Researcher: The target is a DUF7673 domain-containing protein from Pseudomonadaceae: MQTDIDKDIAALEQVWQQVNECQRHREAVSRSGLPALARLVVVAQGHSGQSAVVGRFLLGLYNGPEYPLDLTSLRALDLELHNDCLAVLAMDWSPEREVHELIENGPAIWRAFVKRWG

The starting antibody Fv, numbered sequentially along its heavy (HC) and light (LC) chains, is: VH: QVQLQQSGPRLVRPSQTLSLTCAISGDSVKSGLKLWSWIRQSPSRGLEWLGRTYYVILWINDYAVSVKSRITVNPDTSRNQFTLQLNSVTPEDTALYYCARYAFNDDDDDGLELYWGQGTLVTVSS VL: QSALTQPASVSGSPGQSITISCTGTSSDVLSNGHVSWYQQHPDKAPKVLLYRDSKRPSGVSSRFSGSKSGNTASLTISGLQAEDQADYHCSSEENSYGYVFGGGTKLTVL

The predicted pose of the binder on its target:
């Protein structure tokens, strides 16, 4: 028969296992998400129709209530850019830092995105 | 004022590796939102973008599909330069090679679209 | 394969105006994007003339102007001068793969 102390130990072990699984997941999604974010930031600085879609996507991550994204606009992206958007969303599931905080001069870059795409 | 100074051999034998260096002054190769690029020009193909390297969060490379299997572009922050390596060259790789910087910032007129190096004519011949 | 089409050559006399066209082979290139223009004299690197369709960098003469309508961009050179004799290239940025260039246009000043 398991004592109340044994039940408490089992519960703590479950919590620690779940924390470790979340940390491994964050590390996995960051490996693909950070390069994807870097590529998308460069595309959003460009001058094409896909640049506009990516720019609005990055604004939606920054401030969804102010800059809502039309999800069907992602259909205009080629496969590589579309997959990069998905990788960033996977990384942004439970973020420790905002997307504009991950990039040197990020606040200025997003201010330019607001001016250009917002 | 940004300046790009190219160097490297002007004659390369077929099947060898073409290597060129672009030294940067007046800017840093690691400066954000600057795209450090290689472009070549030949009579048969005109201007052809080859690839780039840049730093945002981490170093990223983008390469043209036509050369993707053979090209490497590397930054060197300690020497403030970036390099082109093109493996397994053929006579069709004979061209005038340029390095270039692209900058996004509208407030920097000197770095608008592409600021070009002086060019290096590379001949691929036996 | 070039995604941008330019005439191979154009000519004009001093003092005239000439126009060089640049047309996308796909509507995604220029209809929703921007064009840049470069001037290249023999044995020299290309030099930017215009960016974002019509903007001139510092030091570029106002004789150079640009426009874009639909999938066609135009470079206009007014008051043609002998030193305008050069090759002219249009370019556009692809979102995933960098730049595309037109085939170039040789301008001859008669």
């Amino acid at each position: 028969m398991q004592t109340d102390i044994d039940k408490d130990i089992a519960a703590l072990e479950q919590v620690w296992q779940q924390v470790n699984e979340c940390q491994r997941h964050r590390e996995a999604v960051s490996r693909s998400g950070l390069p994807a974010l870097a590529r998308l930031v460069v595309v959003a600085q460009g001058h094409s129709g896909q640049s506009a879609v990516v720019g609005r996507f990055l604004l939606g991550l920054y401030n969804g209530p102010e800059y809502p994204l039309d999800l069907t606009s992602l259909r205009a992206l080629d496969l590589e850019l579309h997959n990069d958007c998905l990788a960033v969303l996977a990384m942004d599931w439970s973020p420790e830092r905002e997307v504009h905080e991950l990039i040197e001069n990020g606040p200025a870059i997003w201010r330019a995105f607001v001016k250009r795409w917002g | 004022q940004v300046q790009l100074q190219q160097s490297g051999p002007r004659l390369v034998r077929p099947s060898q590796t073409l290597s060129l260096t672009c030294a940067i002054s007046g800017d840093s190769v690691k400066s954000g939102l600057k795209l450090w690029s290689w472009i070549r020009q030949s009579p048969s193909r005109g201007l052809e973008w080859l690839g780039r390297t840049y730093y945002v969060i981490l170093w990223i490379n983008d390469y043209a599909v036509s050369v993707k299997s053979r090209i490497t572009v590397n930054p060197d922050t300690s020497r403030n330069q970036f390099t082109l390596q093109l493996n397994s060259v053929t006579p069709e790789d004979t061209a005038l090679y340029y390095c270039a910087r692209y900058a996004f910032n509208d407030d920097d007129d000197d770095g608008l679209e592409l600021y070009w190096g002086q060019g290096t004519l590379v001949t691929v011949s036996s | 394969q070039s995604a941008l089409t330019q005439p191979a050559s154009v000519s004009g006399s001093p003092g005239q105006s000439i126009t060089i066209s640049c047309t996308g082979t796909s509507s995604d290139v220029l209809s929703n994007g921007h064009v840049s223009w470069y001037q290249q004299h023999p044995d020299k690197a290309p030099k930017v003339l215009l960016y974002r369709d019509s903007k001139r960098p510092s030091g570029v003469s106002s004789r150079f102007s640009g426009s874009k309508s639909g999938n066609t961009a135009s470079l206009t050179i007014s008051g043609l001068q002998a030193e305008d004799q050069a090759d002219y290239h249009c370019s556009s940025e692809e979102n995933s793969y960098g730049y595309v260039f037109g085939g170039g246009t040789k301008l001859t000043v008669l």

Modeller: The structures and the effects of each mutation are all computed predictions, not measurements.

Researcher: What does HC Leu58 to Lys, in CDR-H2, do?

Modeller: Predicted affinity falls sharply. HC Leu58 rests against the target's Leu34 and Pro35, a nonpolar stretch of helix, and with lysine the model finds no reliable binding arrangement. A charged side chain probably suits that surface poorly, since burying it means shedding water with little in return. The starting design remains the parent.

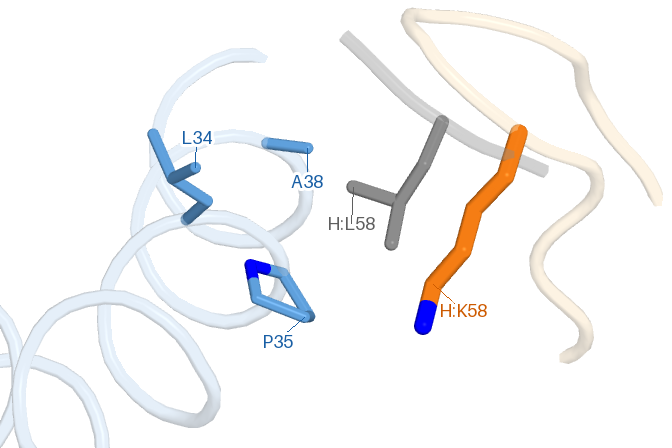
HC Leu58 to Lys beside target Leu34, Pro35 and Ala38, with the old side chain gray, the new one orange and target residues blue. These views use one predicted model apiece and draw its polar contacts as dashes; the description keeps to bonds found in a majority of the models.

Researcher: And LC Glu93 to Phe, in CDR-L3?

Modeller: That design is far less likely to bind, by the model, so the parent stays. LC Glu93 only grazes the target loop of Gly46, His47 and Ser48, yet phenylalanine leaves the placement of the whole antibody uncertain. A bulky ring may not fit beside that loop.

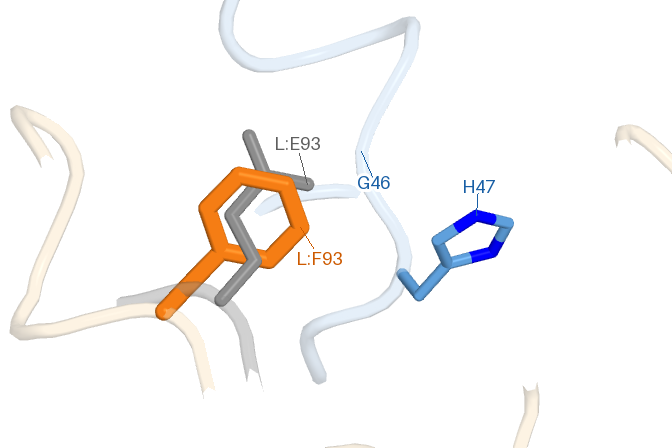
LC Glu93 to Phe, with target Gly46 and His47.

Researcher: What about LC Asn95 to Gly, in the same CDR?

Modeller: Predicted affinity is about the same, and the mutation is not kept. The asparagine brushes target Gln50 and Leu81, while glycine brushes Gln50 and Asp78. The side chain seems to contribute little in this parent.

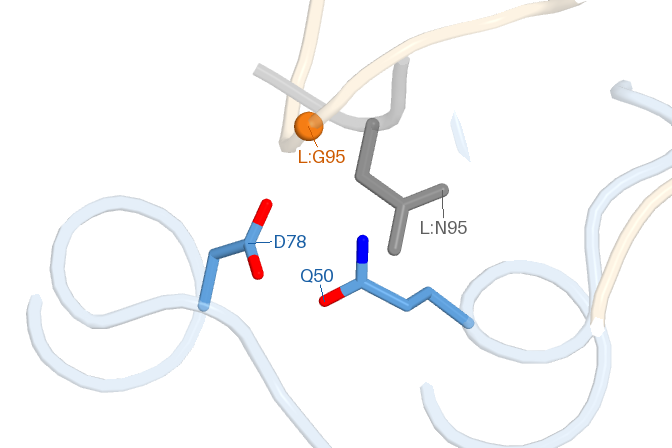
LC Asn95 to Gly near target Gln50 and Asp78, with the old binder overlaid on the new pose.

Researcher: How does LC Asn32 to His, in CDR-L1, fare?

Modeller: The modelled interaction is essentially unchanged, so asparagine stays. Both residues make a backbone-to-backbone hydrogen bond with target Gly49. That bond uses no side-chain atoms, which may explain the tolerance.

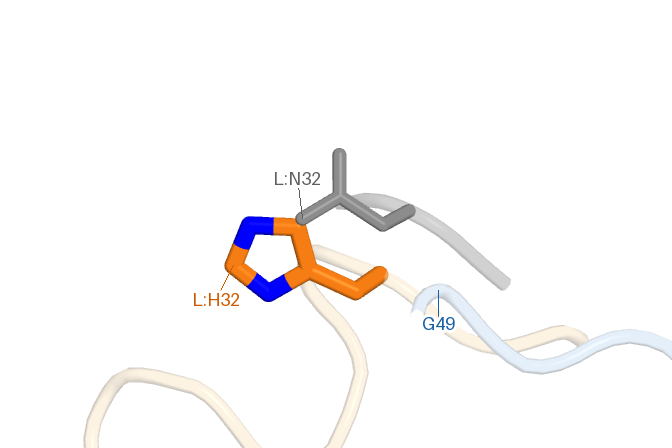
LC Asn32 to His, with target Gly49.

Researcher: What happens with HC Ile60 to Gln, in CDR-H2?

Modeller: It is expected to reduce affinity greatly, and is dropped. HC Ile60 lies against Pro35, Ala38 and Arg39 on a target helix, whereas the glutamine design yields no dependable complex. A neutral amide presumably offers too little to replace the branched hydrocarbon's packing.

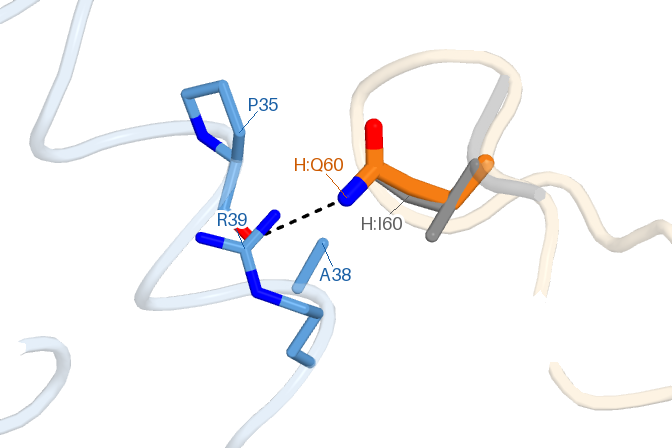
HC Ile60 to Gln, with target Pro35, Ala38 and Arg39.

Researcher: And HC Ile60 to Tyr?

Modeller: Predicted affinity is again far lower than the parent's, so isoleucine stays. The model cannot place this design with confidence either. Tyrosine has plenty of nonpolar surface, but its large, flat ring may not fit where isoleucine meets target Pro35, Ala38 and Arg39.

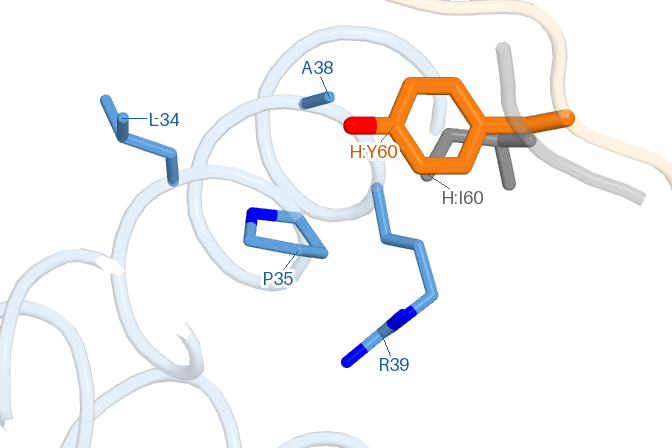
HC Ile60 to Tyr, with target Leu34, Pro35, Ala38 and Arg39.

Researcher: What does LC Ser96 to Arg, in CDR-L3, do?

Modeller: Predicted affinity rises, and this design becomes the parent. Serine scarcely reaches target Leu81. The longer arginine lies against target Leu81 and Arg39 and forms a salt bridge with Glu80. It also brings its positive charge near that of Arg39, but the bridge and added packing appear to outweigh the repulsion.

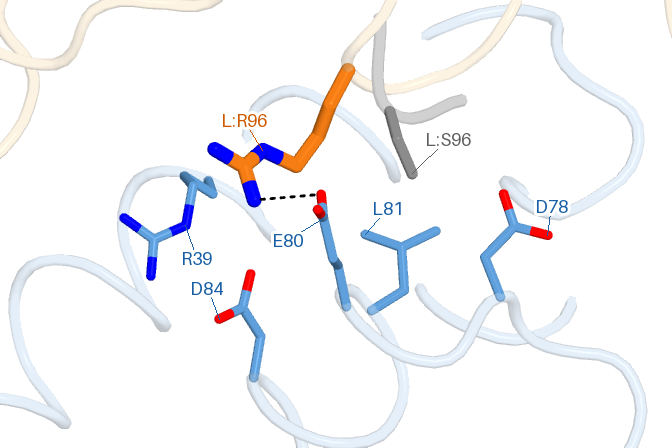
LC Ser96 to Arg, with target Arg39, Asp78, Glu80, Leu81 and Asp84.

Researcher: How about HC Phe104 to Tyr, in CDR-H3?

Modeller: The modelled interaction gets stronger. In the parent, the phenylalanine contacts target Gln45 and Gly46; tyrosine keeps both and adds His47. Its hydroxyl lengthens the side chain with a polar tip, which plausibly suits this junction of helix and loop. The mutation is carried forward with LC Arg96.

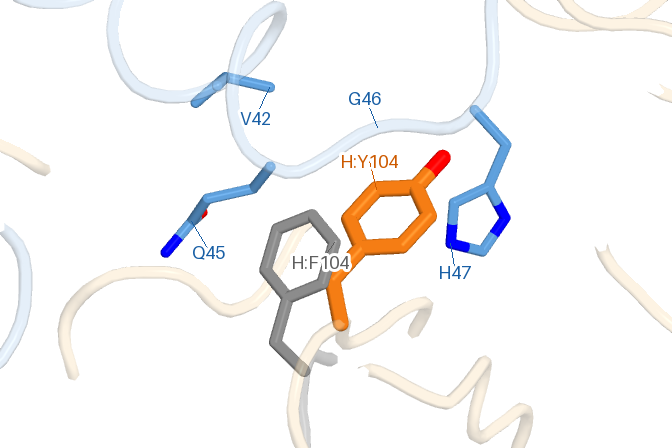
HC Phe104 to Tyr, with target Val42, Gln45, Gly46 and His47.

Researcher: What about HC Tyr104 to Asp?

Modeller: Predicted affinity falls steeply, so tyrosine stays. Aspartate forms a salt bridge with target Arg116 but gives up the ring's contacts with Gln45, Gly46 and His47. Elsewhere, LC Glu93 loses its packing against target Ser48, and LC Tyr97 its hydrogen bond to target Glu80. The new charge pair apparently cannot repay those losses.

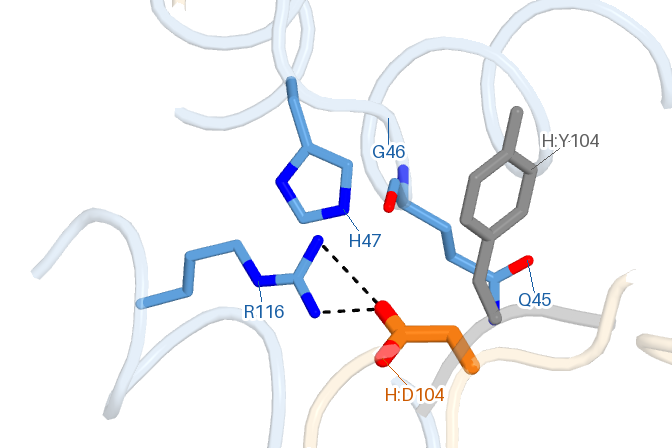
HC Tyr104 to Asp, with target Gln45, Gly46, His47 and Arg116.

Researcher: And HC Tyr104 to Leu?

Modeller: By the model, this design is much less likely to bind, and it is set aside. Leucine contacts target Val42 and Gln45 but misses Gly46 and His47, while HC Ile57 gains a contact with target Ala38. Together, the variants suggest that position 104 needs an aromatic ring reaching the target loop, and that hydrophobicity alone is insufficient.

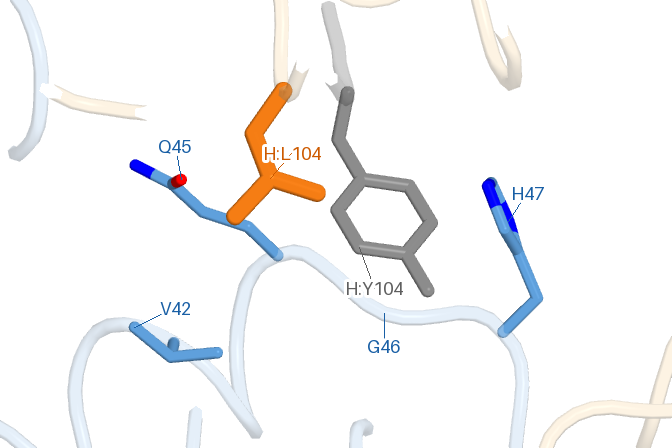
HC Tyr104 to Leu, with target Val42, Gln45, Gly46 and His47.

Researcher: What comes of HC Ile57 to Trp, in CDR-H2?

Modeller: The modelled interaction gets far weaker, and the parent stands. HC Ile57 nestles among target Leu34, Leu37 and Ile103, but with tryptophan no convincing complex emerges. The indole is probably too large for this aliphatic patch.

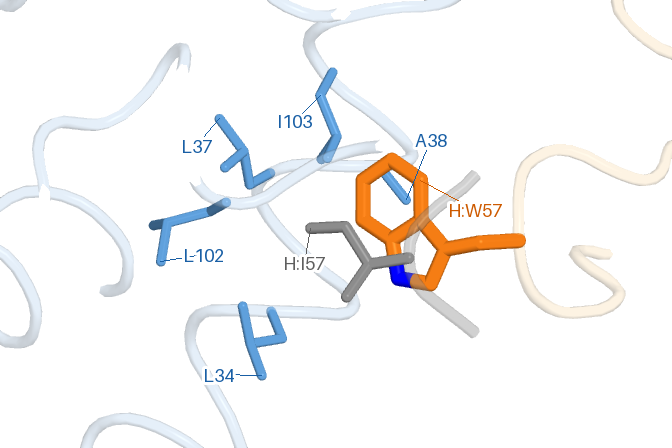
HC Ile57 to Trp, with target Leu34, Leu37, Ala38, Leu102 and Ile103.

Researcher: How does LC Glu93 to His fare?

Modeller: Predicted affinity is much lower, so glutamate is retained. In the current parent it fits against target Gly46, His47 and Ser48 and hydrogen-bonds to the His47 backbone. With histidine, the binding arrangement is uncertain. As with phenylalanine, a ring seems a poor substitute for a flexible side chain ending in a carboxylate.

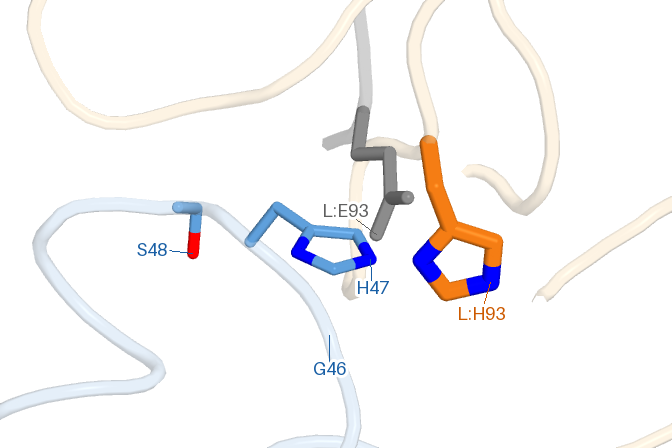
LC Glu93 to His, with target Gly46, His47 and Ser48.

Researcher: What about HC Ile60 to Glu?

Modeller: Predicted affinity holds roughly steady, and the parent keeps isoleucine. Glutamate loses the contact with target Ala38, still lies against Pro35 and Arg39, and adds a salt bridge to Arg39. HC Asp106 also gains a contact with target Ala112. The charge may compensate for lost packing as neutral glutamine cannot, although the glutamine and tyrosine designs have a different parent, so the comparison is imperfect.

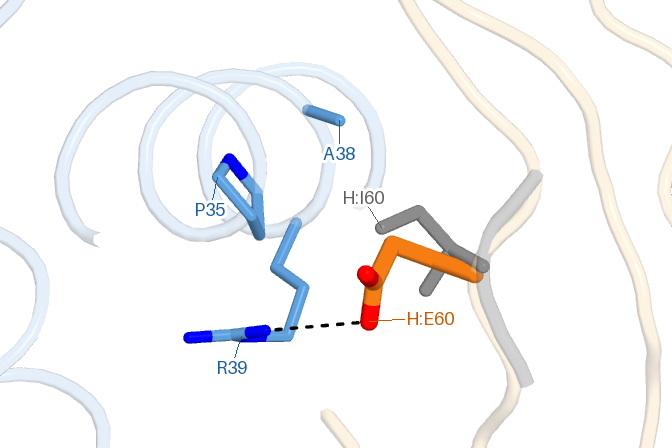
HC Ile60 to Glu, with target Pro35, Ala38 and Arg39.

Researcher: And HC Gly32 to Asn, in CDR-H1?

Modeller: That mutation is expected to enhance affinity, and it is kept. Glycine has no consistent contact with the target, whereas asparagine rests against target Glu104 and hydrogen-bonds to its backbone. HC Leu33 also gains contact with target Val41, and HC Ile57 with target Leu102, while LC Asn95 loses contact with target Gln50. The new bond may help seat the heavy chain against the hydrophobic surface.

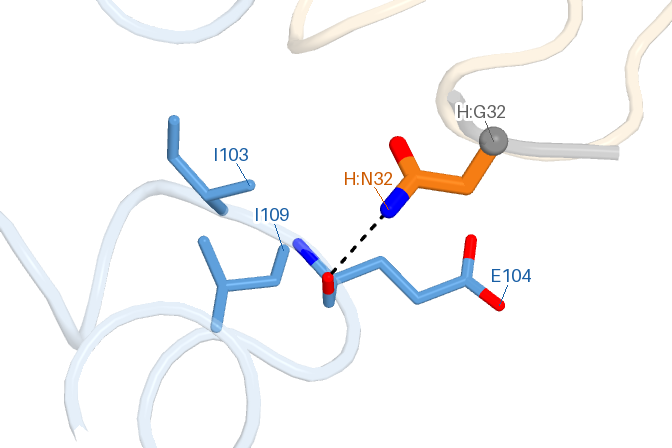
HC Gly32 to Asn, with target Ile103, Glu104 and Ile109.

Researcher: Which design ranks highest overall?

Modeller: The one combining LC Ser96 to Arg, HC Phe104 to Tyr and HC Gly32 to Asn. Its predicted affinity is far higher than the starting design's, and its interface is modelled with confidence. Its sequence is: VH: QVQLQQSGPRLVRPSQTLSLTCAISGDSVKSNLKLWSWIRQSPSRGLEWLGRTYYVILWINDYAVSVKSRITVNPDTSRNQFTLQLNSVTPEDTALYYCARYAYNDDDDDGLELYWGQGTLVTVSS VL: QSALTQPASVSGSPGQSITISCTGTSSDVLSNGHVSWYQQHPDKAPKVLLYRDSKRPSGVSSRFSGSKSGNTASLTISGLQAEDQADYHCSSEENRYGYVFGGGTKLTVL

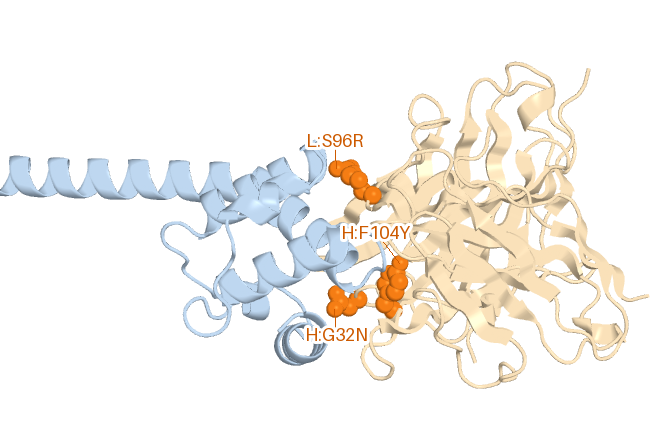
The whole final complex, with the target pale blue, the binder pale orange and side chains that differ from the start as orange spheres.

Researcher: So what does this target want from a binder?

Modeller: The predictions favor a hydrophobic heavy-chain surface against the target's helices. HC Ile57, Leu58 and Ile60 cover the stretch from target Leu34 to Arg39, where medium-sized aliphatic side chains suit, though glutamate paired with Arg39 is tolerated at HC 60. HC Leu33, Leu35, Tyr54 and Val56 extend that surface, but no mutation tests them.

At the target's Gly46 to Ser48 loop, the predictions favor an aromatic ring at HC 104, preferably tyrosine, and glutamate at LC 93. LC His34 and HC Asp110, both untested, also hydrogen-bond with target His47, and the aspartate pairs with target Arg116. Elsewhere, the model prefers arginine at LC 96, joining LC Tyr97 at target Glu80, and asparagine at HC 32 for the backbone of target Glu104. LC 32 and LC 95 each tolerate the one substitution examined.

The predictions argue against lysine at HC 58, glutamine at HC 60, losing the ring at HC 104, and introducing rings at HC 57, HC 60 or LC 93.